# Substitutions in a minibinder against a DUF302 domain-containing protein

Target, a DUF302 domain-containing protein: MYQLAKGLIDVNVEDFAYVVETEKSFEEASVSVLRAVEQKGWAVFNVIDIGERLSSKGFDQKPLKLIEMCNGKHANTFLNKSRYVSLFMPCRINIMEENGKIKIATMRASVMSQFFPEVVAEEAMAVEKAVIEIIDNAK

Starting minibinder, 94 residues: SSRERFLRRAQREYERAEENGDKDFYLVLYGQYSDASEEVLQEMKAAAEGDRARLESMLLRYVASGEDVSQPDASPEQRRRIQRKVDEYLEKLQ

Computed backbone of the complex, before any changes:
């Protein structure tokens, strides 16, 4: 029995991200997320197909798409707290293939409160809840 | 390619949609990824069935892709810029 208590700290994705698995194909999940963002009334800034971009350069990369989105009111509130909160912006939903499965994931906005004491946890949780709802409606 | 598969999925969802809100969304989405050819713009016009407000809504969403004008708090300058582009498409489709 191996012990991982040799002073190493394991990083678990669930500590900073919300991740779901979907039975939808990569393309269907991508379209579903875009629809869910629109239904929530949020703006889509960019859709970046990282997997295709790398494949077009000759790499053998699995599907990965980034959907960047925003809500202007929340963004303004956080930027007025600290300019460095911009390092967590915009909100992003990733659609990816992992181990033969399609995953939909986002970084939890509540992570901001761990690094910026001036960020009100309630406001960060409101953003996190909204993004989780978008993902849950798309999966 | 990934782009081609995405476009085929968007087209399938357009064809399967039963409500105008979904149909319009998927048609606009297809146009955004295919750089809205003349055929797609004419399909937007046809889908609107003479409803100018519906056609303007589709064109607004297409033109505003990546812009924050779809939010209630978009600035007057952003709205005017986007509206000019929508008006250009409307004239082209007359």
């Amino acid at each position: 029995m191996y012990q991982l208590a040799k002073g190493l700290i394991d990083v678990n994705v669930e500590d900073f991200a919300y991740v779901v698995e979907t039975e939808k194909s990569f393309e269907e999940a991508s379209v579903s997320v875009l629809r869910a963002v629109e239904q929530k009334g949020w703006a889509v800034f960019n859709v970046i197909d990282i997997g295709e971009r790398l494949s077009s350069k000759g790499f053998d990369q699995k599907p990965l798409k980034l959907i960047e989105m925003c809500n202007g009111k929340h963004a303004n509130t956080f930027l007025n707290k600290s300019r460095y909160v911009s390092l967590f912006m915009p909100c992003r939903i990733n659609i990816m293939e992992e181990n033969g499965k399609i995953k939909i994931a986002t970084m939890r906005a509540s992570v901001m409160s761990q690094f910026f004491p001036e960020v009100v946890a309630e406001e960060a949780m409101a953003v996190e809840k909204a993004v989780i709802e978008i993902i849950d409606n798309a999966k | 390619s990934s782009r081609e598969r995405f476009l085929r999925r968007a087209q399938r969802e357009y064809e399967r949609a039963e409500e105008n809100g979904d149909k319009d969304f998927y048609l606009v989405l297809y146009g955004q990824y295919s750089d809205a050819s003349e055929e797609v713009l004419q399909e937007m016009k046809a889908a609107a069935e003479g409803d100018r407000a519906r056609l303007e809504s589709m064109l607004l969403r297409y033109v505003a892709s990546g812009e924050d004008v779809s939010q209630p708090d978009a600035s007057p300058e952003q709205r005017r810029r986007i509206q000019r582009k929508v008006d250009e498409y409307l004239e082209k489709l007359q």

The site centred on a target helix that displayed hydrophobic Val31 and Leu34, with acidic Glu27 and Glu28 toward one end and Arg35 and Glu38 toward the other. Beyond it, a target loop carrying Gly41 and Trp42 led into a strand containing Ala43 and Phe45. The starting binder, which served as the first lead, faced this surface mainly with helices 1 and 2. All structures and outcomes described here were computed and have not been verified by measurement.

## Trial 1: F25V

Modelled with the target, the F25V variant appeared to be a weaker binder than the starting design. Binder Phe25, in helix 2, had rested against target Leu34, Arg35 and Glu38, whereas the variant could not be placed reliably. Valine was probably too short to cover the same surface.

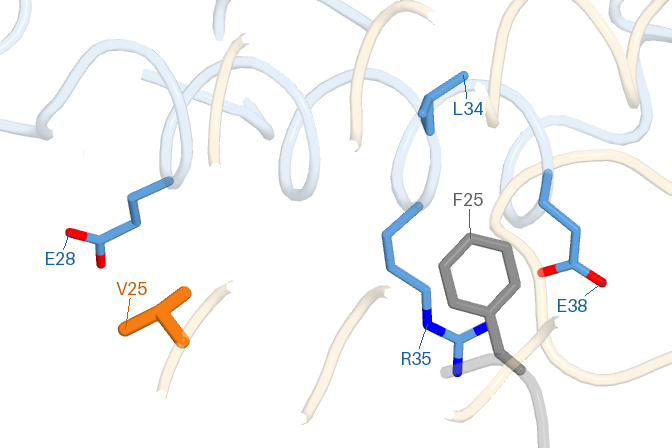
F25V laid onto the earlier pose, with the old side chain gray, the new one orange, and target Glu28, Leu34, Arg35 and Glu38 blue. These views use one predicted model apiece and draw its polar contacts as dashes; the description keeps to bonds found in a majority of the models.

## Trial 2: L29D

The predicted affinity of L29D trailed that of the current lead. Binder Leu29, one turn further along helix 2, had contacted target Val31 and Leu34, and the variant had no dependable binding geometry. Burying a carboxylate against these hydrocarbon side chains would likely strip away its water without offering a polar partner.

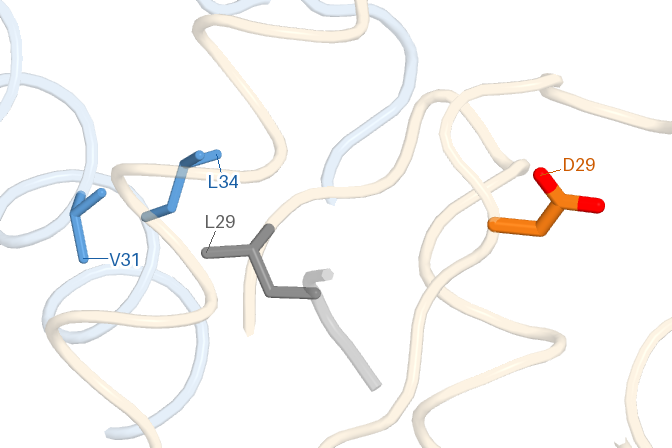
L29D laid onto the earlier pose, beside target Val31 and Leu34.

## Trial 3: F25I

Versus the current lead, F25I was predicted to bind worse. The ring's packing against target Leu34, Arg35 and Glu38 gave way to an uncertain pose. Since isoleucine is also hydrophobic, the result suggested that size and shape mattered here.

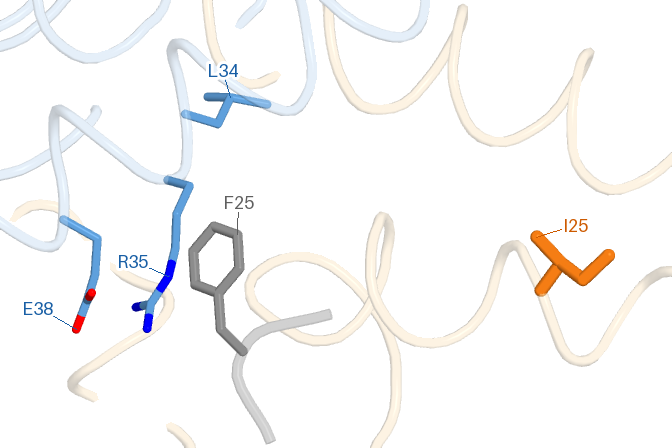
F25I laid onto the earlier pose, beside target Leu34, Arg35 and Glu38.

## Trial 4: F25R

For F25R, the computed binding verdict was unfavorable, and no well-defined complex emerged. Arginine could in principle pair with target Glu38, but it would also bring positive charge near target Arg35 and replace the ring poorly against Leu34.

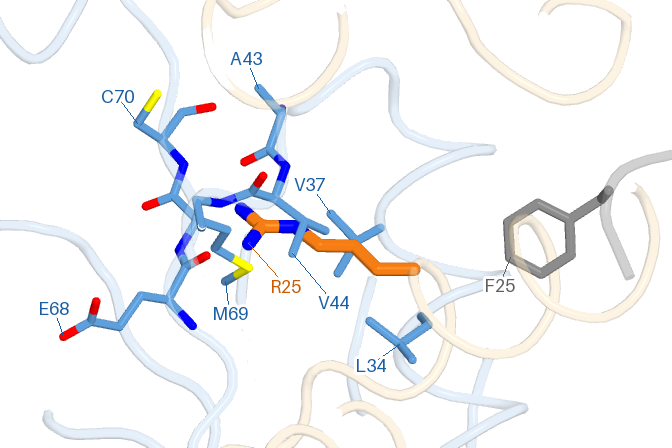
F25R laid onto the earlier pose, with target residues including Leu34, Val37, Ala43 and Phe45.

## Trial 5: R9D

With the current lead as reference, R9D was computed to be worse. Binder Arg9, in helix 1, had lain against target Glu27, Glu28 and Val31, forming a salt bridge with Glu28. The variant's placement was unreliable, plausibly because the acidic patch repelled aspartate.

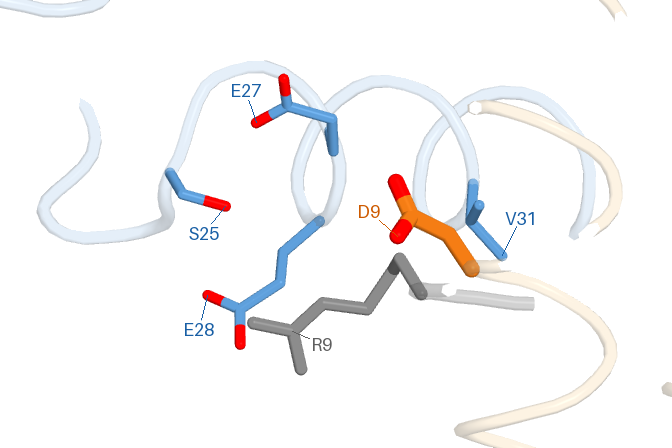
R9D with target Ser25, Glu27, Glu28 and Val31.

## Trial 6: S2R

The modelled S2R variant seemed a weaker binder than the current lead. Binder Ser2, at the start of helix 1, had hydrogen-bonded to target Asp49 and met target Glu52 through packing and a backbone hydrogen bond. Despite those acidic neighbours, arginine gave no trustworthy pose, perhaps because the close approach required a small side chain.

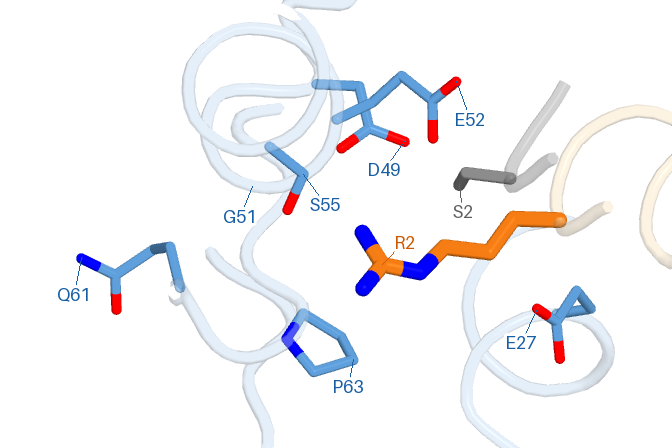
S2R with target residues including Glu27, Asp49 and Glu52.

## Trial 7: Y33V

The affinity expected of Y33V fell short of the current lead's. Binder Tyr33, in helix 2, had reached target Val47, and the variant's position could not be established. Valine may have been too short to preserve a contact that was useful in this version of the interface.

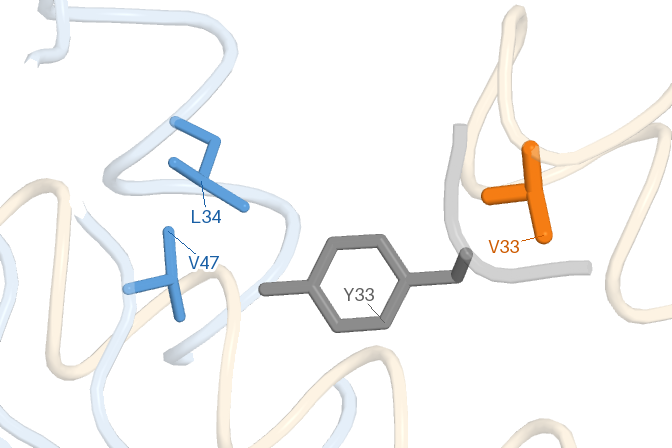
Y33V laid onto the earlier pose, near target Leu34 and Val47.

## Trial 8: G21D

Compared with the current lead, G21D was predicted to bind better. Binder Gly21, in helix 2, had only grazed target Arg35, whereas aspartate formed a salt bridge with it, joining binder Asp22. Elsewhere, binder Asp68 gained a hydrogen bond to the backbone of target Gly72. These gains apparently outweighed the nearness of the new carboxylate to target Glu38, and G21D was carried forward.

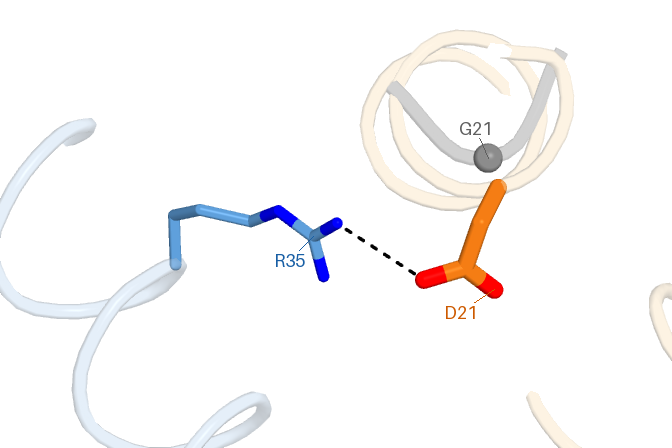
G21D with target Arg35.

## Trial 9: F25V

For F25V on the G21D background, the predicted verdict was strongly unfavorable. Binder Phe25 had still covered target Leu34, Arg35 and Glu38, and valine again left the pose unresolved. The added salt bridge seemed unable to compensate for the ring.

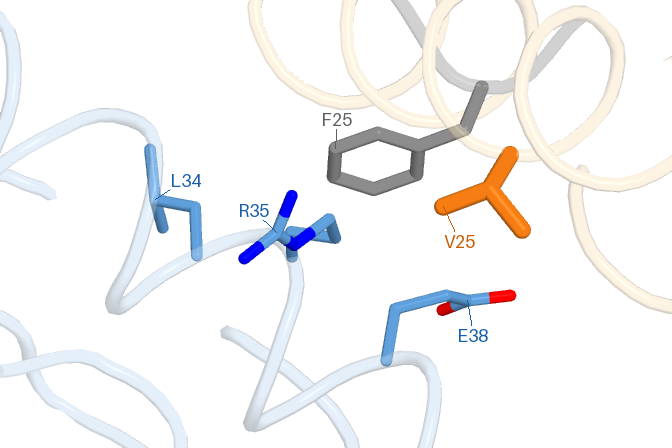
F25V with target Leu34, Arg35 and Glu38.

## Trial 10: S65M

Set against the current lead, S65M came out better in the prediction. Neither serine nor methionine at this helix 4 position kept a steady contact with the target, but the following loop changed its interactions. Binder Asp68 now packed against target Phe45, and binder Ser70 against target Trp42 and Ala43. Hydrogen bonds from binder Asp68 and Gln71 to the backbones of target Gly72 and Gly41, respectively, were lost.

Methionine favors helices more than serine does and may have helped to position the loop indirectly. S65M was retained alongside G21D.

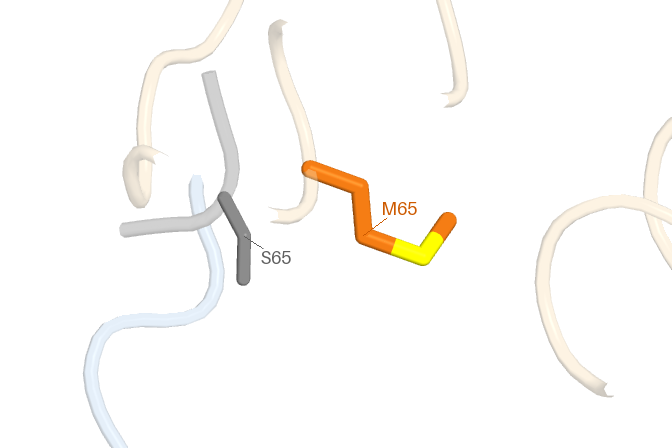
S65M, with no target residue close enough to be drawn.

## Trial 11: R5K+D21I+L29F

Modelled with the target, R5K+D21I+L29F appeared to be a far weaker binder. In the current lead, binder Arg5 had paired with target Glu27, binder Asp21 with target Arg35, and binder Leu29 had touched target Leu34. The variant had no credible pose. Lysine shortened a basic side chain, isoleucine removed a charge and phenylalanine added bulk, but their effects could not be separated.

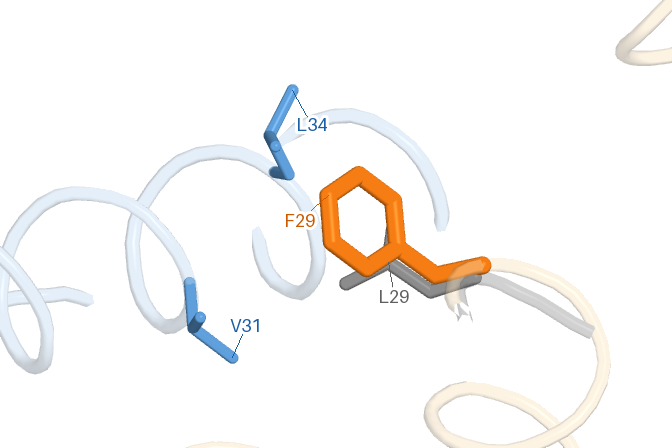
L29F, with the variant laid onto the earlier pose, beside target Val31 and Leu34.

## Trial 12: F25V

The computed affinity of F25V lagged far behind that of the current lead, now G21D+S65M. Without the ring against target Leu34, Arg35 and Glu38, the complex was again poorly defined. The new loop packing apparently could not replace this central contact.

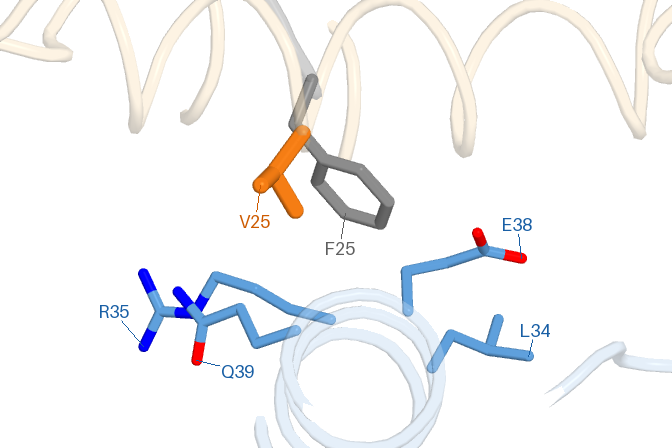
F25V with target Leu34, Arg35, Glu38 and Gln39.

## Trial 13: V69M

Versus the current lead, V69M was expected to bind worse. Binder Val69, in the loop, had brushed target Ala43, while methionine made no lasting contact. Neighbouring binder Ser70 lost its hydrogen bond to the target Gly41 backbone and its packing against target Trp42 and Ala43. Valine may therefore have served mainly to shape the loop.

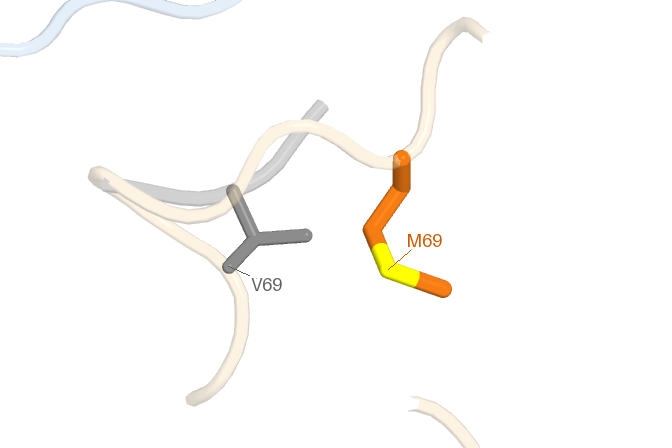
V69M, with the old binder laid onto the new pose and no target residue near enough to be drawn.

## Trial 14: S70W

For S70W, the modelled binding verdict was strongly unfavorable. Like serine, tryptophan lay against target Trp42 and Ala43, but the hydrogen bond to the target Gly41 backbone disappeared. A small hydroxyl-bearing residue probably suited this stretch of backbone better than a bulky ring.

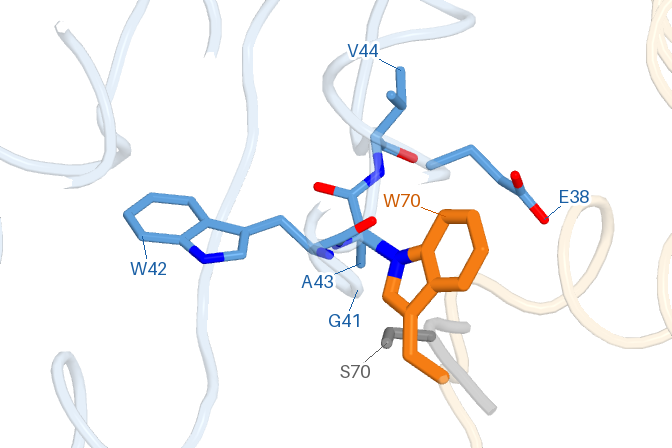
S70W with target Glu38, Gly41, Trp42, Ala43 and Val44.

## Trial 15: S1N+R61Y+P72E

With the current lead as reference, S1N+R61Y+P72E was computed to be far worse. Binder Arg61, in helix 4, had formed a salt bridge with target Glu38 while lying near the like-charged target Arg35. Tyrosine merely packed against Glu38. Binder position 1 still skimmed target Glu52, and binder Glu72, like the proline before it, made only glancing contacts around target Gly41.

Elsewhere, binder Asp73 gained packing against target Gly72, but binder Asp21 lost its bridge to target Arg35 and binder Ser70 its packing against target Trp42. The lost charge pairs offered a plausible explanation, although no single substitution could be blamed.

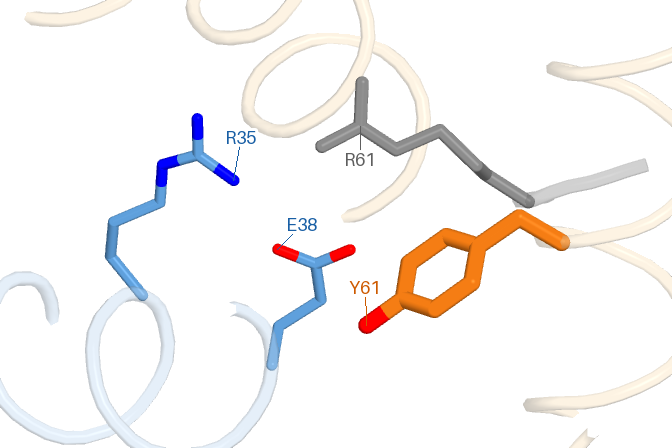
R61Y with target Arg35 and Glu38.

## Trial 16: R9V+Y33T+D68G

The modelled R9V+Y33T+D68G variant seemed a far stronger binder than the current lead. Binder Arg9 had by now no salt bridge with target Glu28, and valine preserved its packing against target Glu27, Glu28 and Val31. Binder Arg12 gained packing and a salt bridge with target Glu28, while binder Glu13 no longer lay close to that like charge.

Binder Tyr33 had only a marginal contact with target Val47 in this lead, so threonine's lack of contact may have cost less than the shortening in trial 7. In the loop, binder Gly68 exchanged aspartate's packing against target Phe45 for light contact along target Ala43, Val44 and Phe45. Better charge matching may have contributed, but no substitution was tested alone. All three were carried forward.

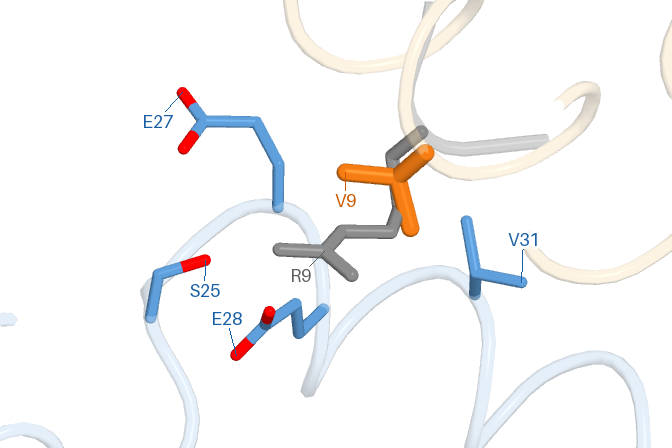
R9V with target Ser25, Glu27, Glu28 and Val31.

## Trial 17: F25V

The predicted affinity of F25V fell far below that of the current lead. Binder Phe25 had kept its place against target Leu34, Arg35 and Glu38, and valine once more yielded no reliable arrangement. Even the remodelled interface seemed to depend on the ring.

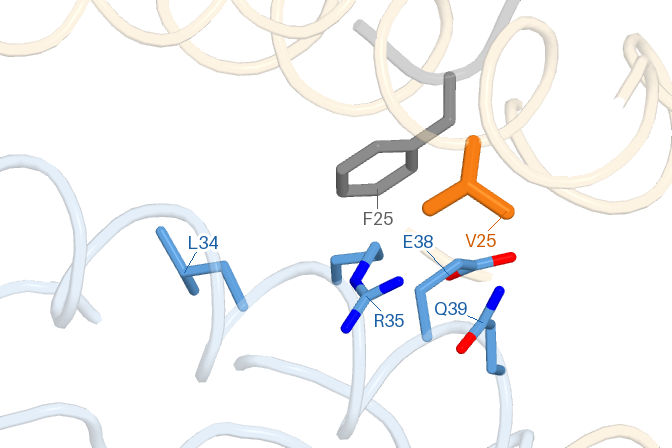
F25V beside target Leu34, Arg35, Glu38 and Gln39.

## Trial 18: S70D

Compared with the current lead, S70D was predicted to bind worse. Aspartate retained the packing against target Trp42 and Ala43 but hydrogen-bonded to the backbone of target Gly72 instead of Gly41. Together with S70W, this suggested that the Gly41 bond was valuable. Serine's hydroxyl can donate a hydrogen bond, which a carboxylate cannot.

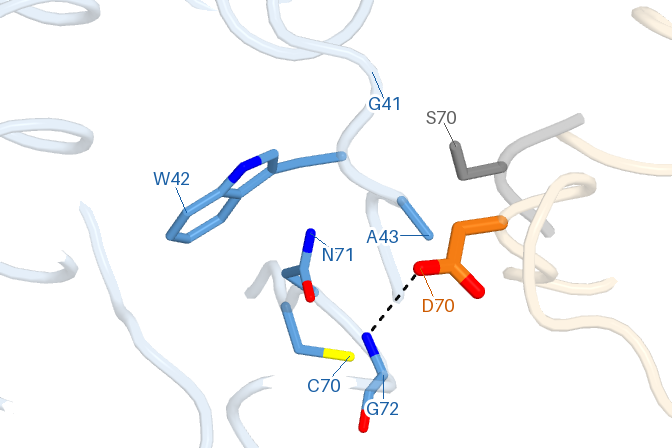
S70D with target residues including Gly41, Trp42, Ala43 and Gly72.

## Trial 19: F6Y

For F6Y, the computed binding verdict was unfavorable. At this helix 1 position, both rings contacted target Ser30, Val31 and Leu34, so the contacts did not explain the difference. One possibility was the cost of partly burying an unpaired hydroxyl.

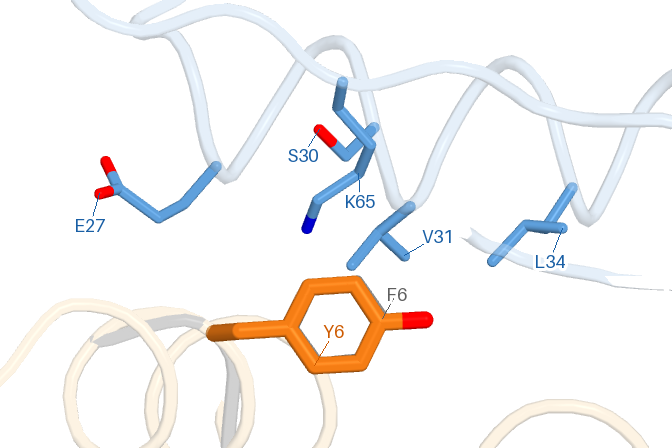
F6Y with target Glu27, Ser30, Val31, Leu34 and Lys65.

## The resulting design

The best design overall, R9V+G21D+Y33T+S65M+D68G, came from trial 16. It was predicted to bind far better than the starting design, and its interface was modelled with confidence.

Final sequence: SSRERFLRVAQREYERAEENDDKDFYLVLYGQTSDASEEVLQEMKAAAEGDRARLESMLLRYVAMGEGVSQPDASPEQRRRIQRKVDEYLEKLQ

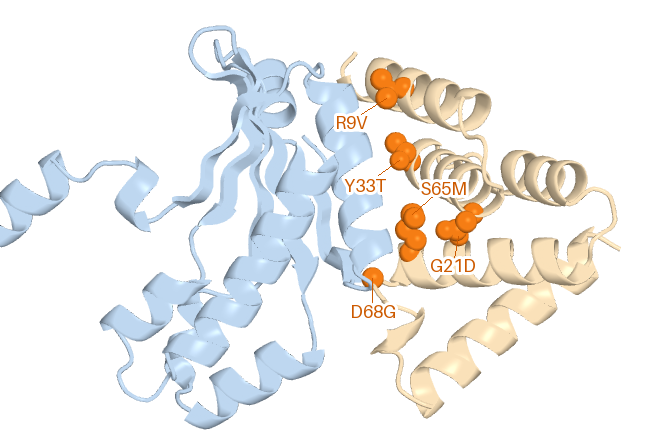
The final complex, with the target pale blue, the binder pale orange and the side chains that differ from the start as orange spheres.

## What the target wants from a binder

The predictions favored a hydrophobic centre over target Val31 and Leu34, supplied by binder Phe6, Phe25, Tyr26 and Leu29. Phenylalanine at binder position 25 had the strongest support, outperforming valine on every background tested as well as isoleucine and arginine. An added hydroxyl at binder position 6 and an acid at position 29 were both disfavored.

Around this centre, the favored design matched charges: binder Arg5 and Arg12 met target Glu27 and Glu28, binder Asp21 and Asp22 met target Arg35, and binder Arg61 met target Glu38. Of these, only Asp21 was tested in isolation. Binder position 9 accommodated valine, in company with Thr33 and Gly68, but fared poorly with aspartate.

At the edges, the predictions preferred small hydrogen-bonding side chains, with binder Ser2 facing target Asp49 and binder Ser70 facing the target Gly41 backbone, and argued against bulky or charged replacements. They also favored binder Met65 and Val69, which made little contact themselves but may have held the binder's loop against target Trp42 and Ala43.